# Tuning an antibody against a DUF134 protein

The target is a DUF134 domain-containing protein from a Thermoproteota archaeon: MRRCRRRGRPPFYFKYYSVDRSDEAIILYEHELEAMKLVHLDDRTIEEASLMMGLTKTTFWRILESGRKKVTKALVEGRPISIARRDGNQK

The starting binder is an antibody Fv: VH: EVQLVESGGGLVQPGRSLTLSCGASGFTFSDYVMHWVRQAPGKGLEWVSGINLDGDWTGYADSVKGRFIISRDNAKNSLYLHMRSLTAEDTALYYCAKIPVRSFFGRKAESYWGQGTLVTVSS VL: QSVLTQPPSVSAAPGQKVAISCSGSTSKKGDNYLSWYQQFPGTAPKLLLYDYDKRASGIPDRFSGSKSGTSATLGITGLQTGDEAVYFCSTMDFSLFQMLFGGGTKLTVL

Backbone model:
Amino acid sequence: MRRCRRRGRPPFYFKYYSVDRSDEAIILYEHELEAMKLVHLDDRTIEEASLMMGLTKTTFWRILESGRKKVTKALVEGRPISIARRDGNQK
Amino acid sequence: EVQLVESGGGLVQPGRSLTLSCGASGFTFSDYVMHWVRQAPGKGLEWVSGINLDGDWTGYADSVKGRFIISRDNAKNSLYLHMRSLTAEDTALYYCAKIPVRSFFGRKAESYWGQGTLVTVSS
Amino acid sequence: QSVLTQPPSVSAAPGQKVAISCSGSTSKKGDNYLSWYQQFPGTAPKLLLYDYDKRASGIPDRFSGSKSGTSATLGITGLQTGDEAVYFCSTMDFSLFQMLFGGGTKLTVL
Repeated sequence: MRRCRRRGRPPFYFKYYSVDRSDEAIILYEHELEAMKLVHLDDRTIEEASLMMGLTKTTFWRILESGRKKVTKALVEGRPISIARRDGNQK
Repeated sequence: EVQLVESGGGLVQPGRSLTLSCGASGFTFSDYVMHWVRQAPGKGLEWVSGINLDGDWTGYADSVKGRFIISRDNAKNSLYLHMRSLTAEDTALYYCAKIPVRSFFGRKAESYWGQGTLVTVSS
Repeated sequence: QSVLTQPPSVSAAPGQKVAISCSGSTSKKGDNYLSWYQQFPGTAPKLLLYDYDKRASGIPDRFSGSKSGTSATLGITGLQTGDEAVYFCSTMDFSLFQMLFGGGTKLTVL
């Protein structure tokens, strides 16, 4: 059984993963997740990561900040995160 | 249609300089990393240089570092290679290329190459 | 600087399959990008695969890629005489902003 107050394991306490609440999920796009992975897990500089994603540094910064904000919002509000792919239209 | 058209090749003497140009059309030039790749007659491909979208980070093969300068003018959809201190080992067909690194947003990657411009370094 | 090693040539009959190897690593951070190109005589190279196993636009699925340790492999099945070309692997070091091509493998289809 889960308890939001104590961690030990696997559960994170987004209040719930009830499917009847999926309309409250924060949508995190795959490219936002990739930007965060490159910087925060792979320890790439902005210059390297923007090159790897084929973006200007300014656009990369915007995507990275958008992803960071979404994750922070999900944690603060106790909301689930749903990973989605933005279609081929990126602007 | 996408086009990359190189120019500026020719016969030059060792020790001299030469500037190659590449005109781009059919795509948003400023959205892409651009490259120069050369191929000596009968030989394989050798990457020469690359430049990021902003034009402020450049890469060079060790064989040309310090002698060659890549640049771009996004307003003119143009890529350049300024070559100094040329030697016979620089003799090759020089390609301007749009080479993808990864593809995001559901698109498959494509590469586009020009026809090449021949540089011959001979005394 | 690293070297990407490919066999200089391979051959097989129409309808058969081949594998072309590419070995070597250039990245100090262990992150490698690897792509495969096809070049016919007198023409510019054409991208076949990127990021080891992802097919470029318009490339049929009889072209496939794989990775094992420090090696990558281009596989071609259902060989056609039109596949006779030189095949290059390529890698990218994102920390140095350097790209490298292998020496090329000439495929002959009998």

The site centers on the target's Glu30 to Lys57, a largely helical stretch where Leu51, Met52 and Met53 lie among charged residues. Numbering is sequential along each chain. Antibody residues are marked heavy or light, and unmarked residues belong to the target.

All structures and outcomes here are computed, and no affinity is measured. Each candidate is compared with the baseline, the best design up to that point.

## 1. Heavy Leu53 and Phe104

Q: Heavy Leu53 in CDR-H2 rests on the target's Gly54, Leu55 and Thr56, and heavy Phe104 in CDR-H3 meets Glu34 and Met53. What comes of changing leucine 53 to isoleucine and phenylalanine 104 to methionine?

A: The candidate is more likely to bind, by the model, and becomes the baseline. Heavy Ile53 keeps the same partners, while heavy Met104 shifts to His31. A flexible methionine may fit more easily than a ring, though either substitution could be responsible.

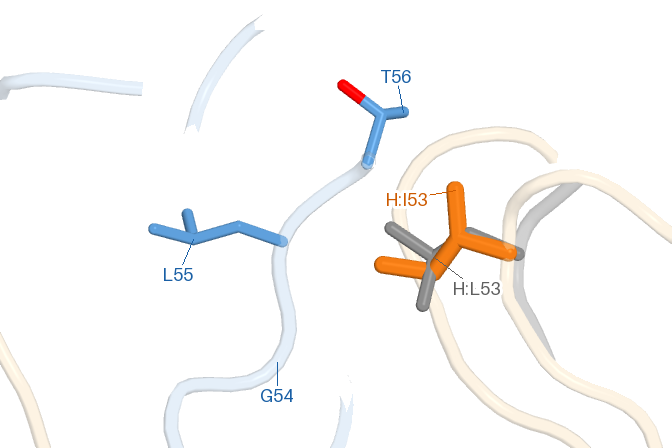
Heavy leucine 53 to isoleucine beside Gly54, Leu55 and Thr56, with the old side chain gray, the new one orange and target residues blue. The close-ups each come from a single predicted structure, whose polar contacts are dashed; some don't hold up in repeat predictions, and the text doesn't count them.

## 2. Heavy Phe105 and light Phe97

Q: Heavy Phe105 touches His31 and Gln90, and light Phe97 in CDR-L3 lies against Leu51. What if heavy phenylalanine 105 and light phenylalanine 97 both go to leucine?

A: The calculation strongly disfavors the pair and yields no reliable pose. Leucine is hydrophobic too, but may not fill the space a ring leaves.

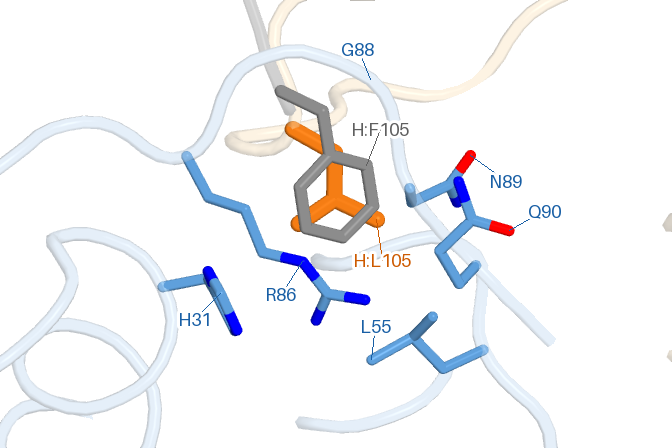
Heavy phenylalanine 105 to leucine, with His31, Arg86 and Gln90.

## 3. Heavy Asp31 and Gly106

Q: Heavy Asp31 in CDR-H1 grazes Gly54 and Lys91, and heavy Gly106 brushes Arg85. How do aspartate 31 to serine and glycine 106 to lysine fare?

A: The prediction is about level, so the baseline stays. Heavy Ser31 still grazes Gly54, while heavy Lys106 meets Arg85 and forms a salt bridge with Asp87. An exposed ion pair may gain little in competition with water.

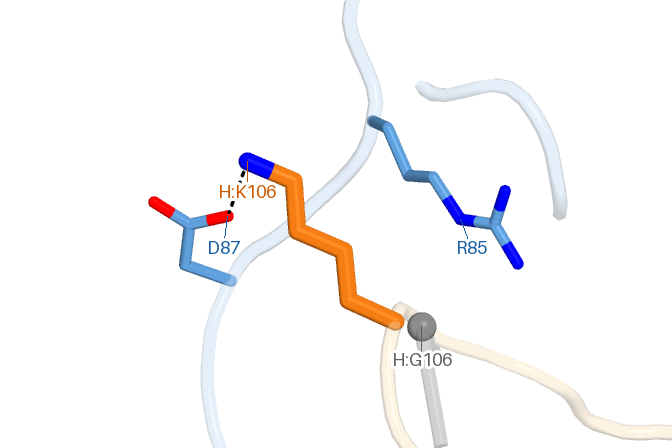
Heavy glycine 106 to lysine, with Arg85 and Asp87.

## 4. Heavy Trp57 and Phe105

Q: Heavy Trp57 in CDR-H2 covers Glu47, Glu48 and Leu51, and heavy Phe105 touches His31 and Gln90. What about tryptophan 57 to valine with phenylalanine 105 to threonine?

A: This is computed to be highly unfavorable. Heavy Val57 reaches only Glu47, heavy Thr105 meets Gly88, and light Met92 leaves Leu51. Uncovering that leucine probably contributes.

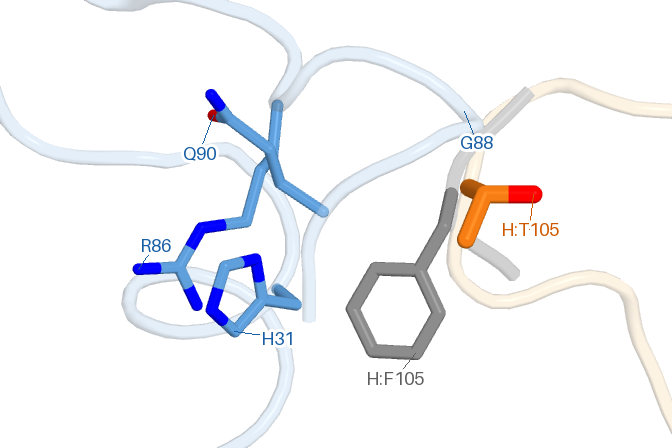
Heavy phenylalanine 105 to threonine, with His31, Gly88 and Gln90.

## 5. Heavy Asn52 and Asp56

Q: Heavy Asn52 skims Leu51 and Lys57, while heavy Asp56 forms a salt bridge with Lys57 but sits near the like-charged Glu47. What if asparagine 52 and aspartate 56 both go to serine?

A: The candidate is less likely to bind, by the model. Heavy Ser52 has no steady partner, the bridge disappears, and heavy Asp54 loses its hydrogen bond to the Lys57 backbone. Those losses seem to outweigh any relief from repulsion.

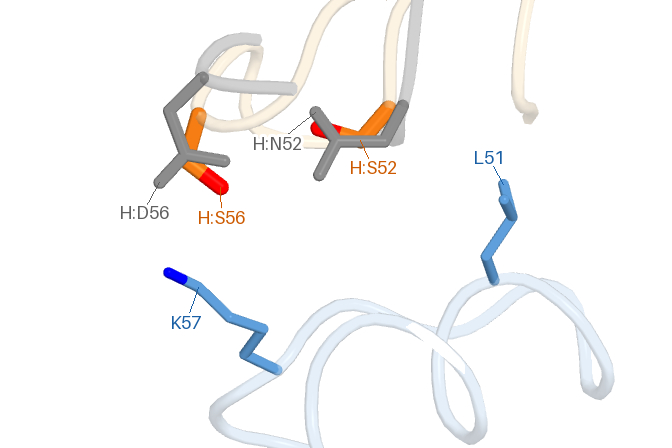
Heavy aspartate 56 to serine and asparagine 52 to serine, with Leu51 and Lys57.

## 6. Heavy Arg107 and light Phe97

Q: Heavy Arg107 just reaches Asn89, and light Phe97 sits on Leu51. What follows from heavy arginine 107 to methionine and light phenylalanine 97 to tyrosine?

A: They are heavily disfavored by the calculation. Heavy Met107 settles against Asn89 and light Tyr97 keeps Leu51, though light Met92 loses it. The added hydroxyl might crowd this spot, but the contacts do not explain so large a drop.

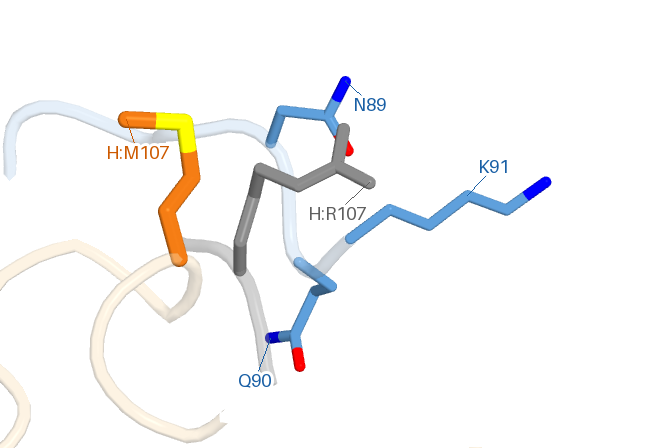
Heavy arginine 107 to methionine near Asn89, Gln90 and Lys91, with the old binder laid onto the new pose.

## 7. Heavy Arg107 and light Phe97 again

Q: With the same starting contacts, Asn89 and Leu51, what about heavy arginine 107 to tyrosine and light phenylalanine 97 to histidine?

A: Binding is far less likely, by the model, which cannot place the antibody with confidence. A polar ring may suit Leu51 poorly, although this candidate, like the previous one, also gives up the arginine.

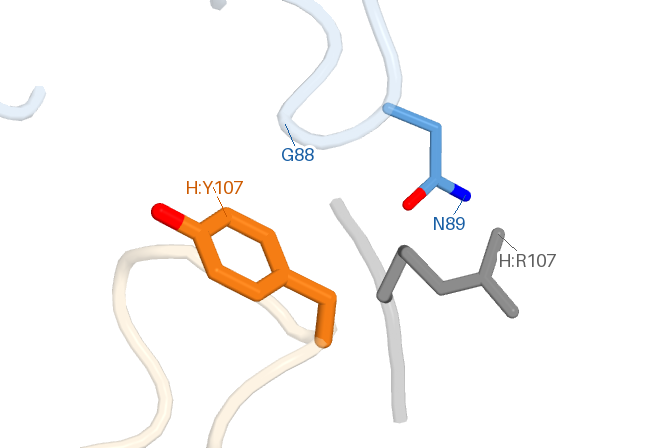
Heavy arginine 107 to tyrosine, with Gly88 and Asn89.

## 8. Heavy Val33 and Pro100

Q: Heavy Val33 in CDR-H1 contacts Leu51, while heavy Pro100 in CDR-H3 has no lasting target contact. What do valine 33 to threonine and proline 100 to valine do?

A: The calculation favors them, and both enter the baseline. Heavy Thr33, shaped much like valine, keeps Leu51, and heavy Val100 makes no steady contact. Heavy Arg107 gains a hydrogen bond to the Gly54 backbone, while heavy Val101 leaves Met52. Removing proline may let the loop resettle, but its effect is not isolated.

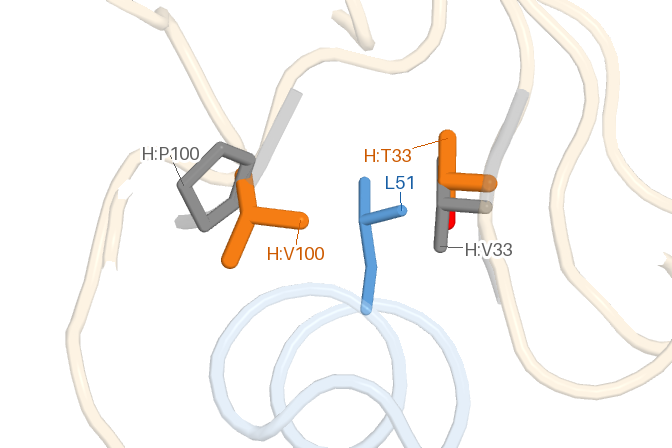
Heavy valine 33 to threonine and proline 100 to valine, with Leu51.

## 9. Heavy Met104 and Phe105

Q: Heavy Met104 now rests on Met53, and heavy Phe105 on His31, Met53, Leu55, Ile63 and Gln90. How do methionine 104 to leucine and phenylalanine 105 to glutamate compare?

A: The computed result is essentially a tie, and the baseline stands. Heavy Leu104 keeps Met53. Heavy Glu105 hydrogen-bonds to His31 and the Arg86 backbone, and forms a salt bridge with Arg86. These polar contacts may offset the lost hydrophobic ones.

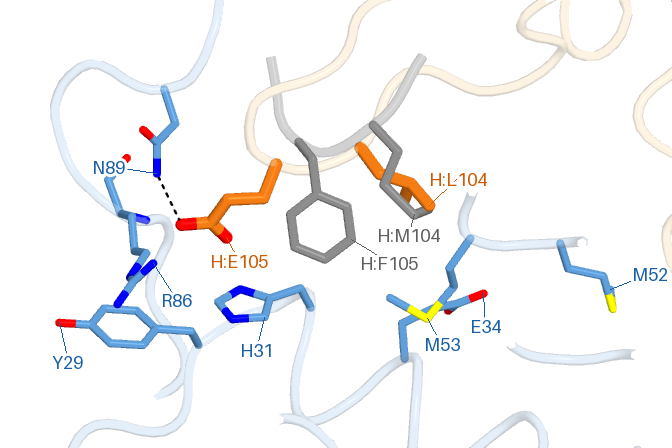
Heavy phenylalanine 105 to glutamate and methionine 104 to leucine, with His31, Met53 and Arg86.

## 10. Light Phe94 and Ser95

Q: In CDR-L3, light Phe94 lies across Leu51 and Met52, and light Ser95 hydrogen-bonds to Arg44. What happens with phenylalanine 94 to leucine and serine 95 to tyrosine?

A: The pair is computed to be very unfavorable, with no dependable pose. Less hydrophobic cover, a bulky ring beside Arg44, or both could be the cause.

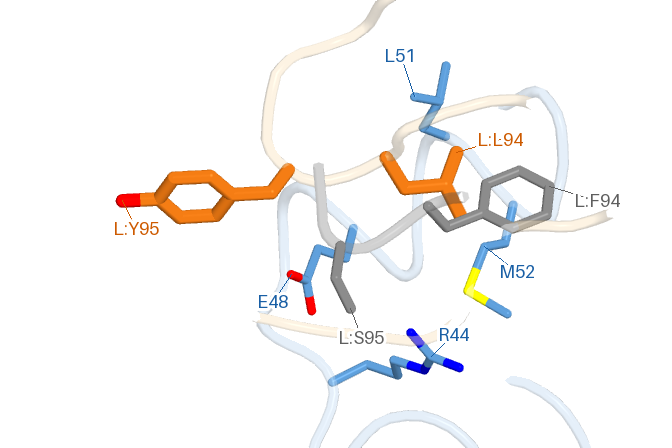
Light phenylalanine 94 to leucine and serine 95 to tyrosine, with Arg44, Glu48, Leu51 and Met52.

## 11. Heavy Asp31 and Asp56

Q: Heavy Asp31 brushes Gly54, and heavy Asp56 pairs with Lys57 near Glu47. What about aspartate 31 to glutamate and aspartate 56 to isoleucine?

A: The calculation disfavors this candidate. Heavy Glu31 only grazes Gly54 and Lys91, and heavy Ile56 finds no steady partner. Heavy Asp54 loses its bonds to Lys57, as does light Ser95 to Arg44. Together with candidate 5, this suggests heavy Asp56 helps hold its loop against the lysine.

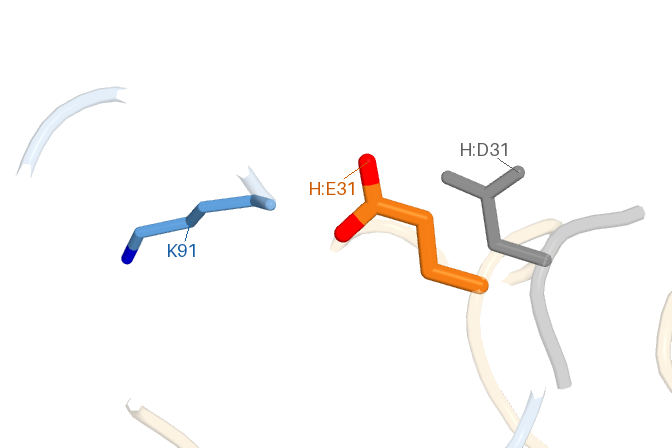
Heavy aspartate 31 to glutamate, with Lys91.

## 12. Heavy Arg102 and light Ser95

Q: Heavy Arg102 in CDR-H3 forms a salt bridge with Glu34 and a hydrogen bond to the Met52 backbone, while light Ser95 bonds to Arg44. How do heavy arginine 102 to tyrosine and light serine 95 to phenylalanine fare?

A: By the model, binding becomes less likely. Heavy Tyr102 hydrogen-bonds to Glu34 and touches Leu38 and Met52, while light Phe95 leans on Glu48. The added packing apparently cannot replace the salt bridge and the original hydrogen bonds.

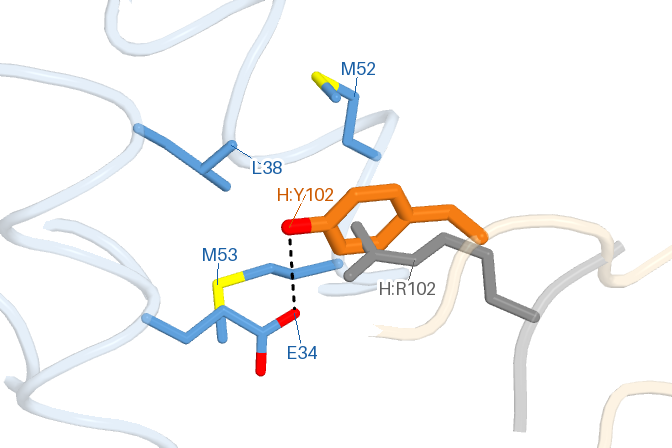
Heavy arginine 102 to tyrosine, with Glu34, Leu38, Met52 and Met53.

## 13. Heavy Trp57 and light Ser95

Q: Heavy Trp57 spans Glu47, Glu48 and Leu51, and light Ser95 bonds to Arg44. What results from heavy tryptophan 57 to leucine and light serine 95 to glutamate?

A: The combination is computed to be unfavorable. Heavy Leu57 retains only Glu47, and heavy Asp54 lets go of Lys57. Light Glu95 lands beside Glu48 instead of pairing with Arg44, so repulsion probably adds to the lost packing.

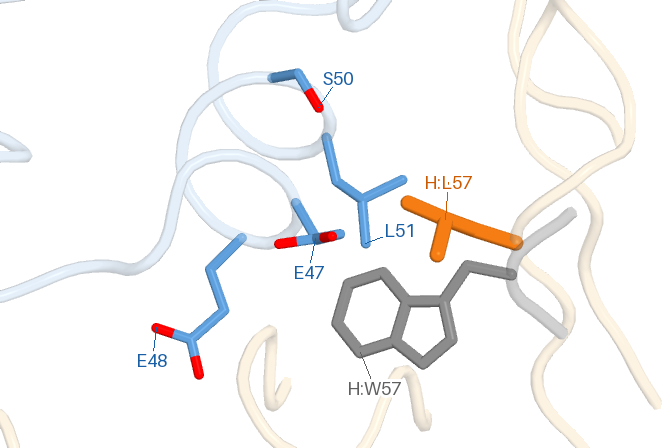
Heavy tryptophan 57 to leucine, with Glu47, Glu48, Ser50 and Leu51.

## 14. Light Tyr33 and Phe97

Q: Light Tyr33 in CDR-L1 skims Met52, and light Phe97 rests on Leu51. What if tyrosine 33 and phenylalanine 97 both go to leucine?

A: This is strongly disfavored by the calculation, and no trustworthy pose emerges. Every candidate replacing light Phe97 has dropped sharply, which implicates that ring, though it never changes alone.

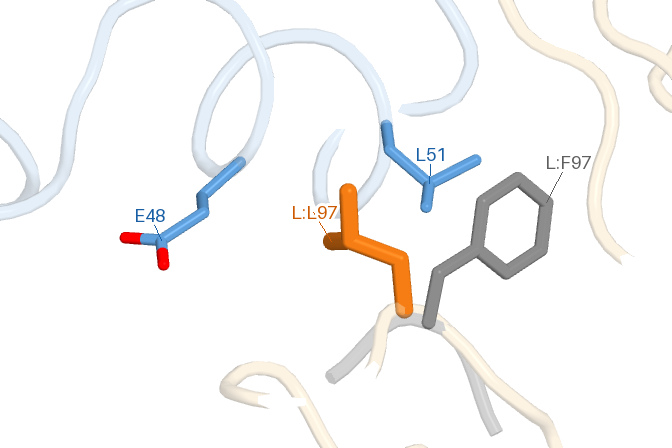
Light phenylalanine 97 to leucine, with Glu48 and Leu51.

## 15. Heavy Asp54 and Trp57

Q: Heavy Asp54 touches Thr56 and holds Lys57 through a salt bridge and a backbone hydrogen bond, while heavy Trp57 covers Glu47, Glu48 and Leu51. What about aspartate 54 to serine and tryptophan 57 to glutamate?

A: The model finds this candidate less likely to bind. Heavy Ser54 merely brushes Thr56, and heavy Glu57 meets Glu47 and hydrogen-bonds to Ser50. That bond seems a poor exchange for holding Lys57 and covering Leu51.

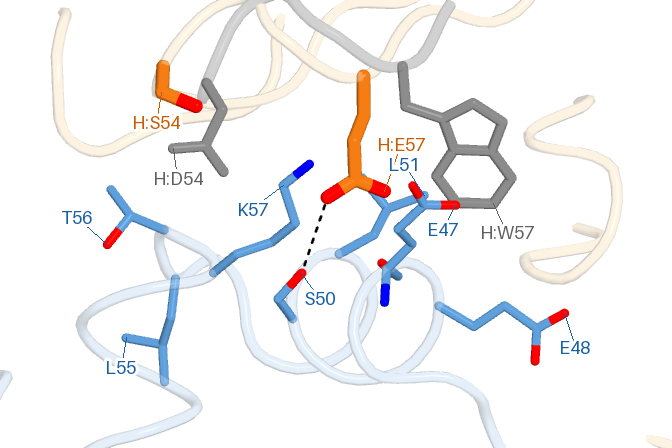
Heavy tryptophan 57 to glutamate and aspartate 54 to serine, with Glu47, Ser50, Leu51, Thr56 and Lys57.

## 16. Heavy Phe105 and light Tyr52

Q: Heavy Phe105 contacts His31, Met53, Leu55, Ile63 and Gln90, while light Tyr52 in CDR-L2 has no steady partner. What do heavy phenylalanine 105 to glutamate and light tyrosine 52 to asparagine bring?

A: They are computed to be favorable, and both join the baseline. Heavy Glu105 hydrogen-bonds to His31 and the Arg86 backbone and touches Arg85, despite the like-charged Glu30 nearby. Heavy Arg102 gains packing against Met52, while heavy Arg107 loses its Gly54 bond. Light Asn52 makes no steady contact. The same glutamate only tied in candidate 9, so keeping heavy Met104 or an indirect effect of light Asn52 may matter.

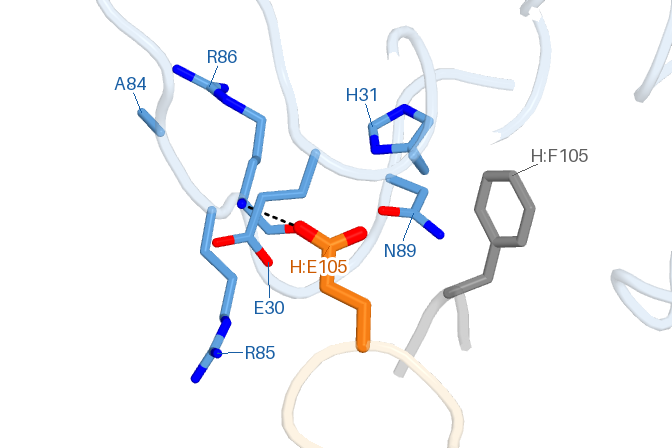
Heavy phenylalanine 105 to glutamate near Glu30, His31, Arg85 and Arg86, with the old binder laid onto the new pose.

## What the target wants

Candidate 16 is the best overall, carrying heavy Thr33, Ile53, Val100, Met104 and Glu105 and light Asn52. Its predicted interface is confident, and by the model it is far more likely to bind than the start.

Its sequence is: VH: EVQLVESGGGLVQPGRSLTLSCGASGFTFSDYTMHWVRQAPGKGLEWVSGINIDGDWTGYADSVKGRFIISRDNAKNSLYLHMRSLTAEDTALYYCAKIVVRSMEGRKAESYWGQGTLVTVSS VL: QSVLTQPPSVSAAPGQKVAISCSGSTSKKGDNYLSWYQQFPGTAPKLLLYDNDKRASGIPDRFSGSKSGTSATLGITGLQTGDEAVYFCSTMDFSLFQMLFGGGTKLTVL

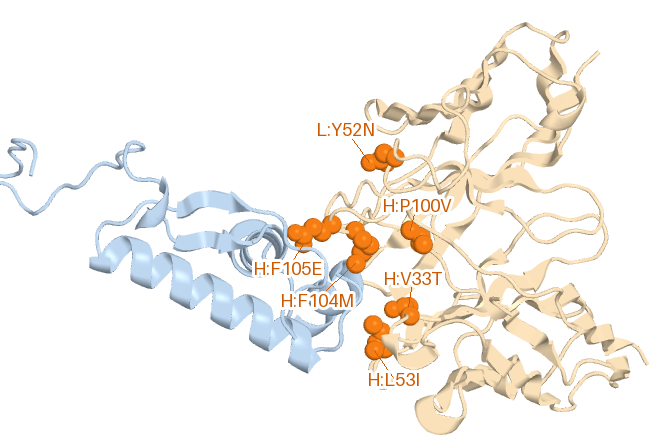
The final complex, with the target pale blue, the binder pale orange and side chains that differ from the start as orange spheres.

Because the substitutions come in pairs, lessons about single positions are inferences. The predictions favor aromatic cover for the target's Leu51 and Met52, supplied by heavy Trp57 and light Phe94 and Phe97. Smaller side chains complete the fit: heavy Thr33 against Leu51, heavy Ile53 along Gly54 to Thr56, and heavy Met104 on Met53.

Around that core, they favor matched polar partners: acidic heavy Asp54 and Asp56 for Lys57, basic heavy Arg102 for Glu34, and small light Ser95 for Arg44, which also pairs with light Asp31. Heavy position 105 can take a glutamate that bonds to His31 and the Arg86 backbone.

The predictions argue against shrinking the rings around Leu51 or making them more polar, removing the acids near Lys57, and putting bulk or negative charge at light position 95 beside Glu48.